User: A histidine lying between two cysteines marks this site on the glutaredoxin-like domain DUF836. What does an antibody Fv need to bind there?

Target sequence: MIRLRLYTTLGCHLCERQESLLALLLQSDYNLEKIEISDDEALIERYGVRIPVLADEAGEELDRGFEPPRLAAWLAERHWLDEAAWQRLNAGESEPREEERKPSGPRPAGRRYLL

Starting Fv: VH: QVQLVQSGAEVKKPGASVKVSCKASGYNFLFYYTEWVRQAPRQGLEWMGEIFPGVGSTRLNQKFKDRVTMTRDTSTSTVYMELSSLRSEDTAVYYCARQDYEPGLTYWGQGTLVTVSS VL: DIVMTQTPLSLSVTPGQPASISCRSSQSLLFLGGFYLLYWYLHKPGQPPQLLIYEASNRASGVPDRFSGSGSGTDFTLKISRVEAEDVGVYYCMQSLQSRYTFGGGTKVEIK

Predicted starting complex, target first:
Amino acid sequence: MIRLRLYTTLGCHLCERQESLLALLLQSDYNLEKIEISDDEALIERYGVRIPVLADEAGEELDRGFEPPRLAAWLAERHWLDEAAWQRLNAGESEPREEERKPSGPRPAGRRYLL
Amino acid sequence: QVQLVQSGAEVKKPGASVKVSCKASGYNFLFYYTEWVRQAPRQGLEWMGEIFPGVGSTRLNQKFKDRVTMTRDTSTSTVYMELSSLRSEDTAVYYCARQDYEPGLTYWGQGTLVTVSS
Amino acid sequence: DIVMTQTPLSLSVTPGQPASISCRSSQSLLFLGGFYLLYWYLHKPGQPPQLLIYEASNRASGVPDRFSGSGSGTDFTLKISRVEAEDVGVYYCMQSLQSRYTFGGGTKVEIK
């Protein structure tokens, strides 16, 4: 049984994206414990700018797991990745990266949208 | 290079439907939300909703919930917005835009003018 | 819905002079972790909107450093230190804190 924790808050848009990706990319049944951080000052301090944060039973954390290649790699390292599902998702990848204008700096996607 | 190319202008009568397409290129469109925003004449911008093409899930502005449908075709990297039961106040330019992870609508389609007149 | 109120409705500016645009939200835009979900867009006629500022104070890629955003809570400001001819258009603030994104009513900037 794959056991995961997701540090999150109600209405976090990127957290919902990561949950959907987990359901798509995990190769087998899993238990996901969602930890609401808004009620705990220590959790807000540790995770508030980082959510969503995914963790395994060993306490190894993944930031920005809503980016499909990052999530796929993290799951593959643990032998949890559904390779067929990943190949189908990744098949929509566009042309090689050219210099392109992107909004934003390099910050982790822990900042999230309450929509 | 990232591009969003929309279908051409449409003229519709009240009560009809319109389906606007938005073809993505230069990126994996399954990885990003696509947002829909419109602007009526002499008015500001109005968010209509979004689709995550990787899963096909949508989130719609409740103002339009019963009249708007958003879909995608993964084989053509295209998203669609369909607005039904058109009224004259639906006359607007309709934009698709990509929501980036460092949030903001950075890449926009060229806009599609929809005119609803009797 | 979060109401976004912009002032002024229009601004006529001599080239090279500063401009300041205000945006007020009906509730705090603070997201857990201490940042504000407030965005500034410039909409030139015949072009799609372009993102200028994300999360209240960060310039989007390719945006000149004469543009700056500031503010907290419910009060936000976009400043243009020296207005240029290409800065003409309608500026909008937007919030993404609530499920329905909402825009301010716009501020038209013109050169006089």

Expert: Comparing mutants offers clues, though every structure and every gain, loss or tie is computed rather than measured. H: and L: mark the heavy and light chains, each numbered sequentially, and target residues have no prefix. Each mutant is compared with the parent sequence, the best design so far.

User: How do H:threonine 106 to aspartate, L:phenylalanine 31 to histidine and L:asparagine 58 to lysine together affect the bound state?

Expert: It is predicted to be destabilised. In the parent, L:Phe31 rests against Thr9, Ile51, Arg112 and Leu114, L:Asn58 grazes Arg111, and H:Thr106 has no lasting contact. The mutant cannot be placed reliably. Losing the phenylalanine is a plausible cause, but the swaps are not separated.

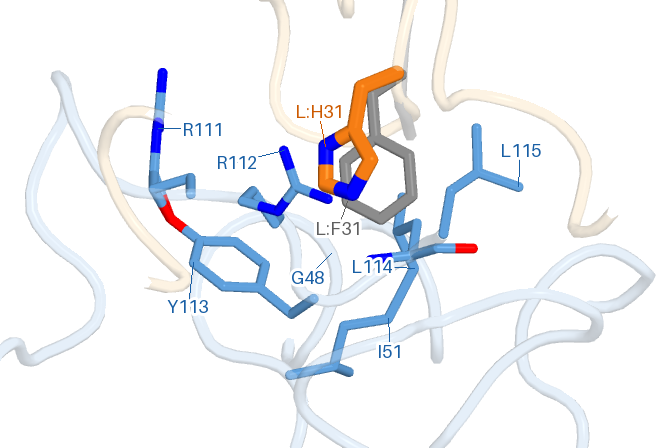
L:phenylalanine 31 to histidine, with the old side chain gray, the new one orange, and target residues including Ile51, Arg112 and Leu114 blue. These views use one predicted model apiece and draw its polar contacts as dashes; the text follows the consensus of the predictions, so the two can differ.

User: Is binding preserved with H:proline 103 to aspartate?

Expert: Preserved and improved, by prediction, so the swap is kept. This CDR-H3 proline makes no steady contact, while aspartate just reaches Lys102. Elsewhere, H:Gln99 gains a hydrogen bond to Arg17 and H:Tyr101 meets Leu14, though L:Leu32 leaves Ser38. Removing proline may let the loop settle better.

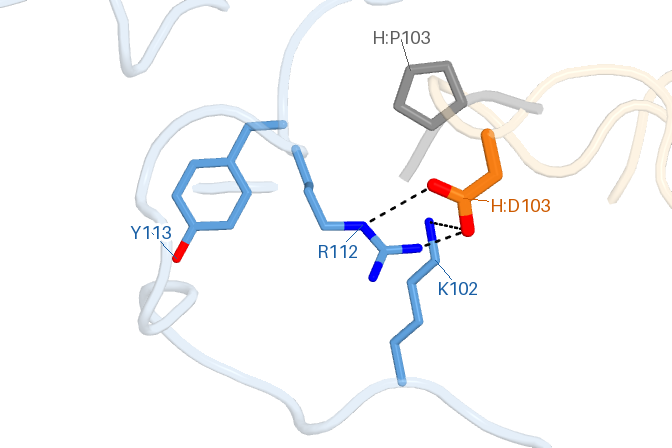
H:proline 103 to aspartate, near Lys102, Arg112 and Tyr113.

User: Good or bad for binding: H:phenylalanine 31 to glycine?

Expert: Very bad, as modelled. The CDR-H1 ring lies against Pro68, Pro69, Trp86, Leu89 and Asn90, and no dependable pose emerges without it. Glycine presumably leaves this largely hydrophobic patch uncovered.

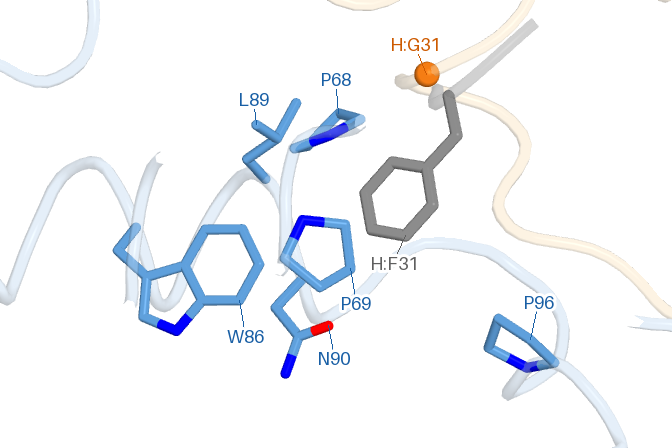
H:phenylalanine 31 to glycine, overlaid on the parent pose beside Pro68, Trp86 and Leu89.

User: What does H:leucine 30 to tyrosine do to the bound state?

Expert: The prediction is strong destabilisation. This CDR-H1 leucine fits against Leu89 and Gly92, whereas the mutant's placement is uncertain. A longer, rigid ring may not fit there.

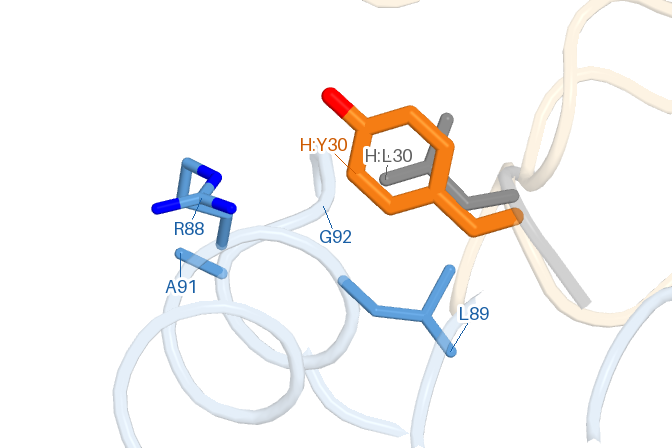
H:leucine 30 to tyrosine, overlaid on the parent pose beside Leu89 and Gly92.

User: Does binding survive L:phenylalanine 31 to aspartate?

Expert: Predicted binding is greatly reduced. The CDR-L1 ring covers Thr9 and Leu114 in the current parent, and the mutant has no convincing pose. Taken with the earlier histidine mutant, this suggests a preference for a nonpolar side chain.

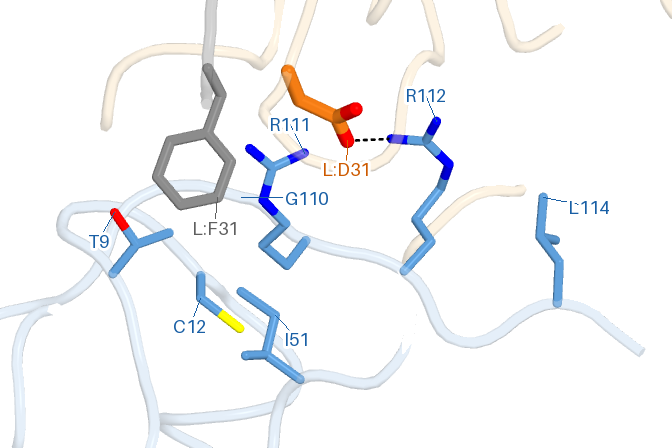
L:phenylalanine 31 to aspartate, near Thr9, Ile51 and Leu114.

User: Is H:glutamate 102 to tyrosine good or bad?

Expert: Bad by a wide computed margin. The CDR-H3 glutamate forms salt bridges with Arg64 and Arg107 and leans on Tyr113. The mutant's contacts are unresolved, so lost charge, added bulk or both could be responsible.

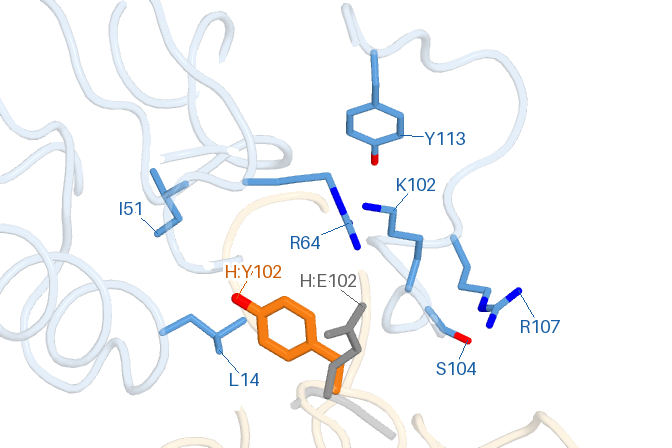
H:glutamate 102 to tyrosine, near Arg64, Arg107 and Tyr113.

User: How would you characterise the impact of H:tyrosine 27 to glutamine?

Expert: The modelled bound state is greatly destabilised, with no trustworthy pose. This CDR-H1 tyrosine only brushes Glu93, so its contacts do not explain the loss.

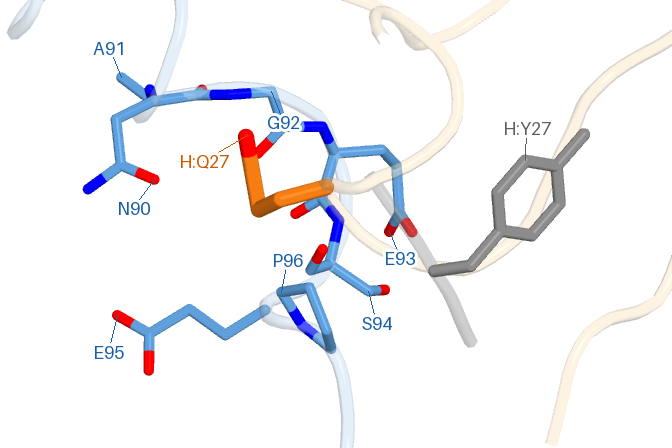
H:tyrosine 27 to glutamine, overlaid on the parent pose beside Glu93, Ser94 and Glu95.

User: Is binding preserved with H:tyrosine 101 to methionine?

Expert: No, it is expected to fall. The CDR-H3 tyrosine contacts Leu14, Arg17, Phe66 and Glu67, while methionine keeps only Leu14 and Phe66. The pose shifts, breaking the H:Gln99 hydrogen bond to Arg17 and the H:Glu102 salt bridges. Tyrosine's particular shape may brace the loop.

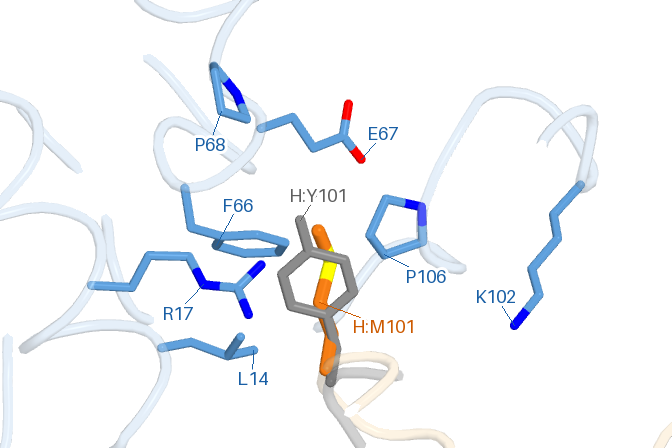
H:tyrosine 101 to methionine, near Leu14, Arg17 and Phe66.

User: Good or bad: H:threonine 106 to aspartate on its own?

Expert: Good, the prediction says, and it joins the parent sequence. Where threonine has no steady partner, this CDR-H3 aspartate forms a salt bridge with Lys102. As the Fv shifts, H:Asp103 pairs with Arg111 and L:Tyr101 hydrogen-bonds to His13, although H:Gln99 loses Arg17, H:Tyr101 loses Leu14 and L:Phe31 loses Leu114. Acidic groups seem to suit the target's basic tail, and the first mutant's loss probably stems from its light-chain swaps.

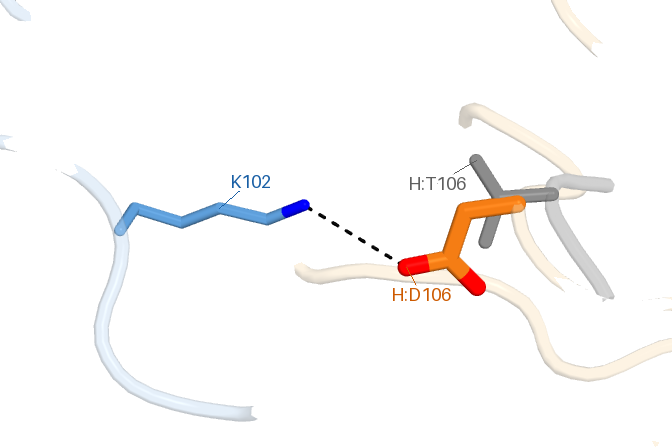
H:threonine 106 to aspartate, beside Lys102.

User: How does the bound state respond to H:glycine 54 to leucine, H:glutamate 102 to threonine and L:serine 99 to glycine?

Expert: It is predicted to be greatly stabilised, and all three are carried forward. H:Gly54 in CDR-H2 scarcely reaches Leu24 and Leu89, but leucine nestles against both, plus Ser20 and Leu21. In CDR-L3, L:Gly99 makes a backbone hydrogen bond with Gly11 that serine lacks. H:Glu102 by now only skims Arg64 and Arg111, so little may be sacrificed for a small threonine grazing Leu114.

In the shifted pose, H:Tyr33 bonds to Glu16, and H:Phe31 trades Pro69 and Asn90 for Leu21. Covering the leucine-rich patch could explain the gain, but no single swap can take the credit.

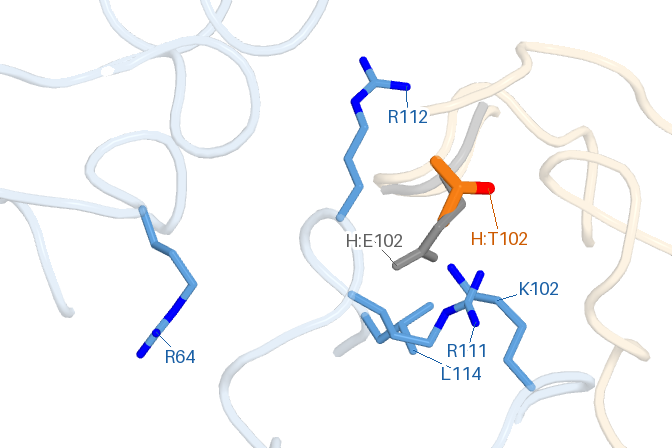
H:glutamate 102 to threonine, near Arg64, Arg111 and Leu114.

User: Does binding hold with H:leucine 105 to phenylalanine?

Expert: No, computed binding drops. Neither side chain steadily touches the target from this CDR-H3 position. The altered pose even links H:Asp103 to Arg112 and L:Tyr101 to His13, so the contacts leave the decline unexplained.

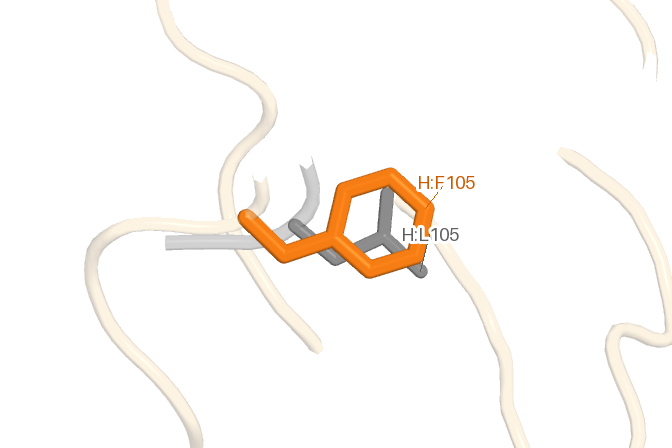
H:leucine 105 to phenylalanine, with no target residue close enough to draw.

User: Good or bad: H:tyrosine 33 to alanine, H:valine 55 to aspartate and H:aspartate 103 to threonine?

Expert: Very bad for predicted binding. In the parent, H:Tyr33 lies against His13 and hydrogen-bonds to Glu16, H:Val55 touches Ser20, and H:Asp103 hydrogen-bonds to His13. The mutant finds no reliable arrangement, perhaps because the network around His13 is disrupted, though each swap's share is unknown.

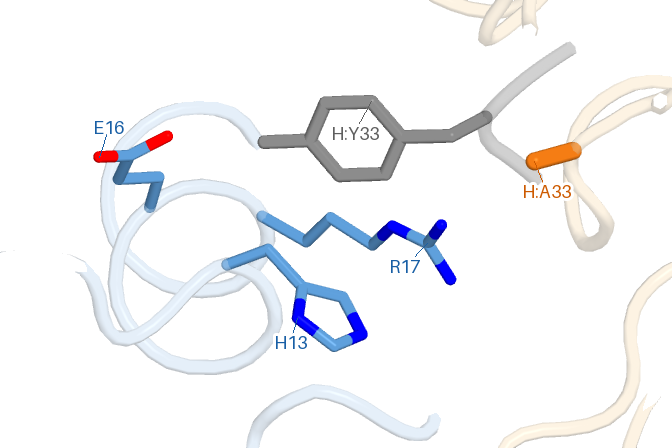
H:tyrosine 33 to alanine, near His13, Glu16 and Arg17.

User: What is the impact of H:phenylalanine 52 to leucine, H:glutamine 99 to asparagine and H:tyrosine 101 to tryptophan?

Expert: The modelled complex is much less stable. H:Leu52 hardly reaches Arg17 and Ser20, which phenylalanine covers, and the shorter H:Asn99 touches His13 without glutamine's hydrogen bond. H:Trp101 keeps Leu14 but exchanges Arg17 and Phe66 for Gly11, Cys12 and His13. The Fv moves, and H:Asn28 and H:Phe31 lose Leu89. Together, the new shapes seem to fit the site poorly.

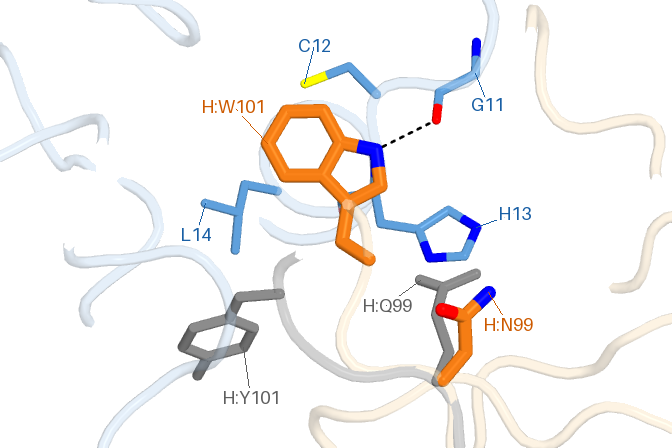
H:tyrosine 101 to tryptophan and H:glutamine 99 to asparagine near Gly11, Cys12, His13 and Leu14, with the parent overlaid on the new pose.

User: Is binding preserved with H:tyrosine 32 to histidine, H:phenylalanine 52 to glutamate and H:aspartate 100 to tyrosine?

Expert: No, it is predicted to fall sharply. H:His32 grazes Arg17 as tyrosine does, while H:Tyr100 loses aspartate's faint contact there. H:Glu52 replaces packing against Arg17 and Ser20 with a salt bridge to Arg17. The pose shifts, adding contacts for H:Asn28 and H:Leu30 but separating H:Phe31 from Leu21, H:Tyr33 from Glu16 and H:Leu54 from Ser20. The new charge pair apparently cannot offset the combined losses.

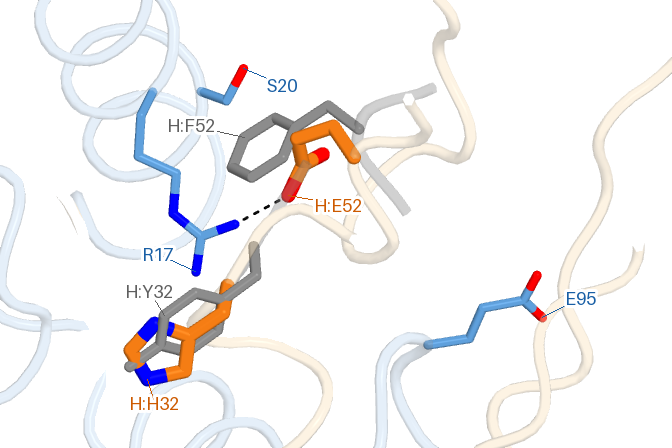
H:phenylalanine 52 to glutamate and H:tyrosine 32 to histidine, near Arg17, Ser20 and Glu95.

User: Good or bad for binding: H:tyrosine 27 to arginine?

Expert: Bad, as computed. Tyrosine lightly touches Glu93, Ser94 and Glu95, while arginine lies firmly along Ser94, Glu95 and Pro96. However, the Fv shifts, H:Asn28 and H:Leu54 lose Leu89, and L:Phe35 loses Val49. Given the glutamine result too, tyrosine may help shape CDR-H1.

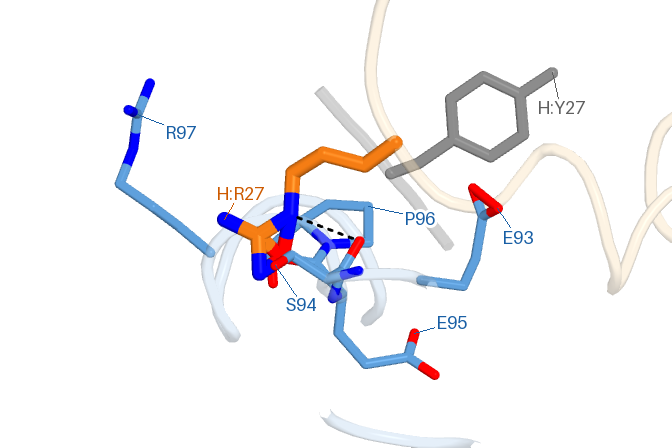
H:tyrosine 27 to arginine, near Ser94, Glu95 and Pro96.

User: How does L:glycine 33 to lysine affect the bound state?

Expert: Its predicted stability is essentially unaltered, so the parent sequence stays. This CDR-L1 glycine skims Ile44, Gly48 and Val49, whereas lysine rests on Ile44 and forms a salt bridge with Glu45. L:Phe35 loses Val49 as the pose moves, which may cancel the benefit.

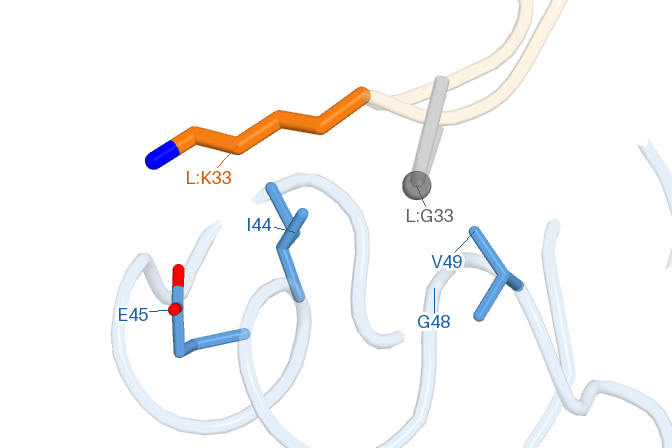
L:glycine 33 to lysine, near Ile44, Glu45 and Val49.

User: Which design comes out best overall?

Expert: The one combining H:glycine 54 to leucine, H:glutamate 102 to threonine, H:proline 103 to aspartate, H:threonine 106 to aspartate and L:serine 99 to glycine. It is predicted to bind far better than the start, with a confidently modelled interface.

Its sequence: VH: QVQLVQSGAEVKKPGASVKVSCKASGYNFLFYYTEWVRQAPRQGLEWMGEIFPLVGSTRLNQKFKDRVTMTRDTSTSTVYMELSSLRSEDTAVYYCARQDYTDGLDYWGQGTLVTVSS VL: DIVMTQTPLSLSVTPGQPASISCRSSQSLLFLGGFYLLYWYLHKPGQPPQLLIYEASNRASGVPDRFSGSGSGTDFTLKISRVEAEDVGVYYCMQSLQGRYTFGGGTKVEIK

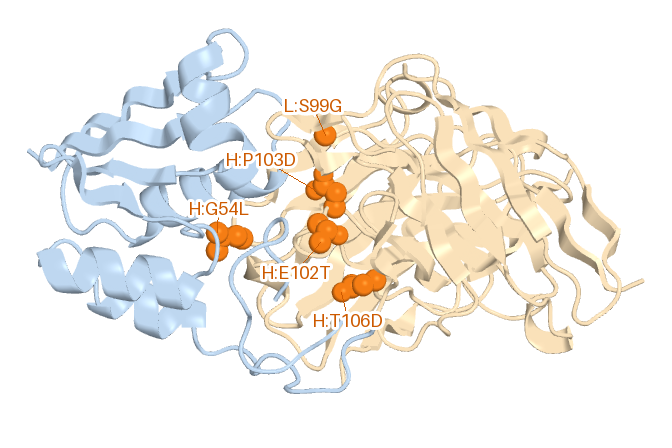
The whole final complex, with the target pale blue, the binder pale orange and side chains that differ from the start as orange spheres.

User: So what does this target want from a binder?

Expert: The predictions favour hydrogen-bonding partners around His13, supplied by H:Glu50, H:Arg59, H:Gln99 and H:Asp103, with H:Tyr33 reaching Glu16. They also favour hydrophobic cover: H:Phe31 and H:Leu54 over Leu21 and Leu89, H:Phe52 and H:Tyr101 against Arg17, and L:Phe31 over Thr9 and Ile51. Aspartates at H:103 and H:106 each help as single swaps, though their contacts change with the pose, and L:Gly99 offers its backbone to Gly11.

They argue against stripping those aromatic rings or replacing them with charges, exchanging H:Tyr27 for glutamine or arginine, and putting bulky rings at H:30, H:102 or H:105. An added salt bridge is expected to bring little when existing packing is lost along with it.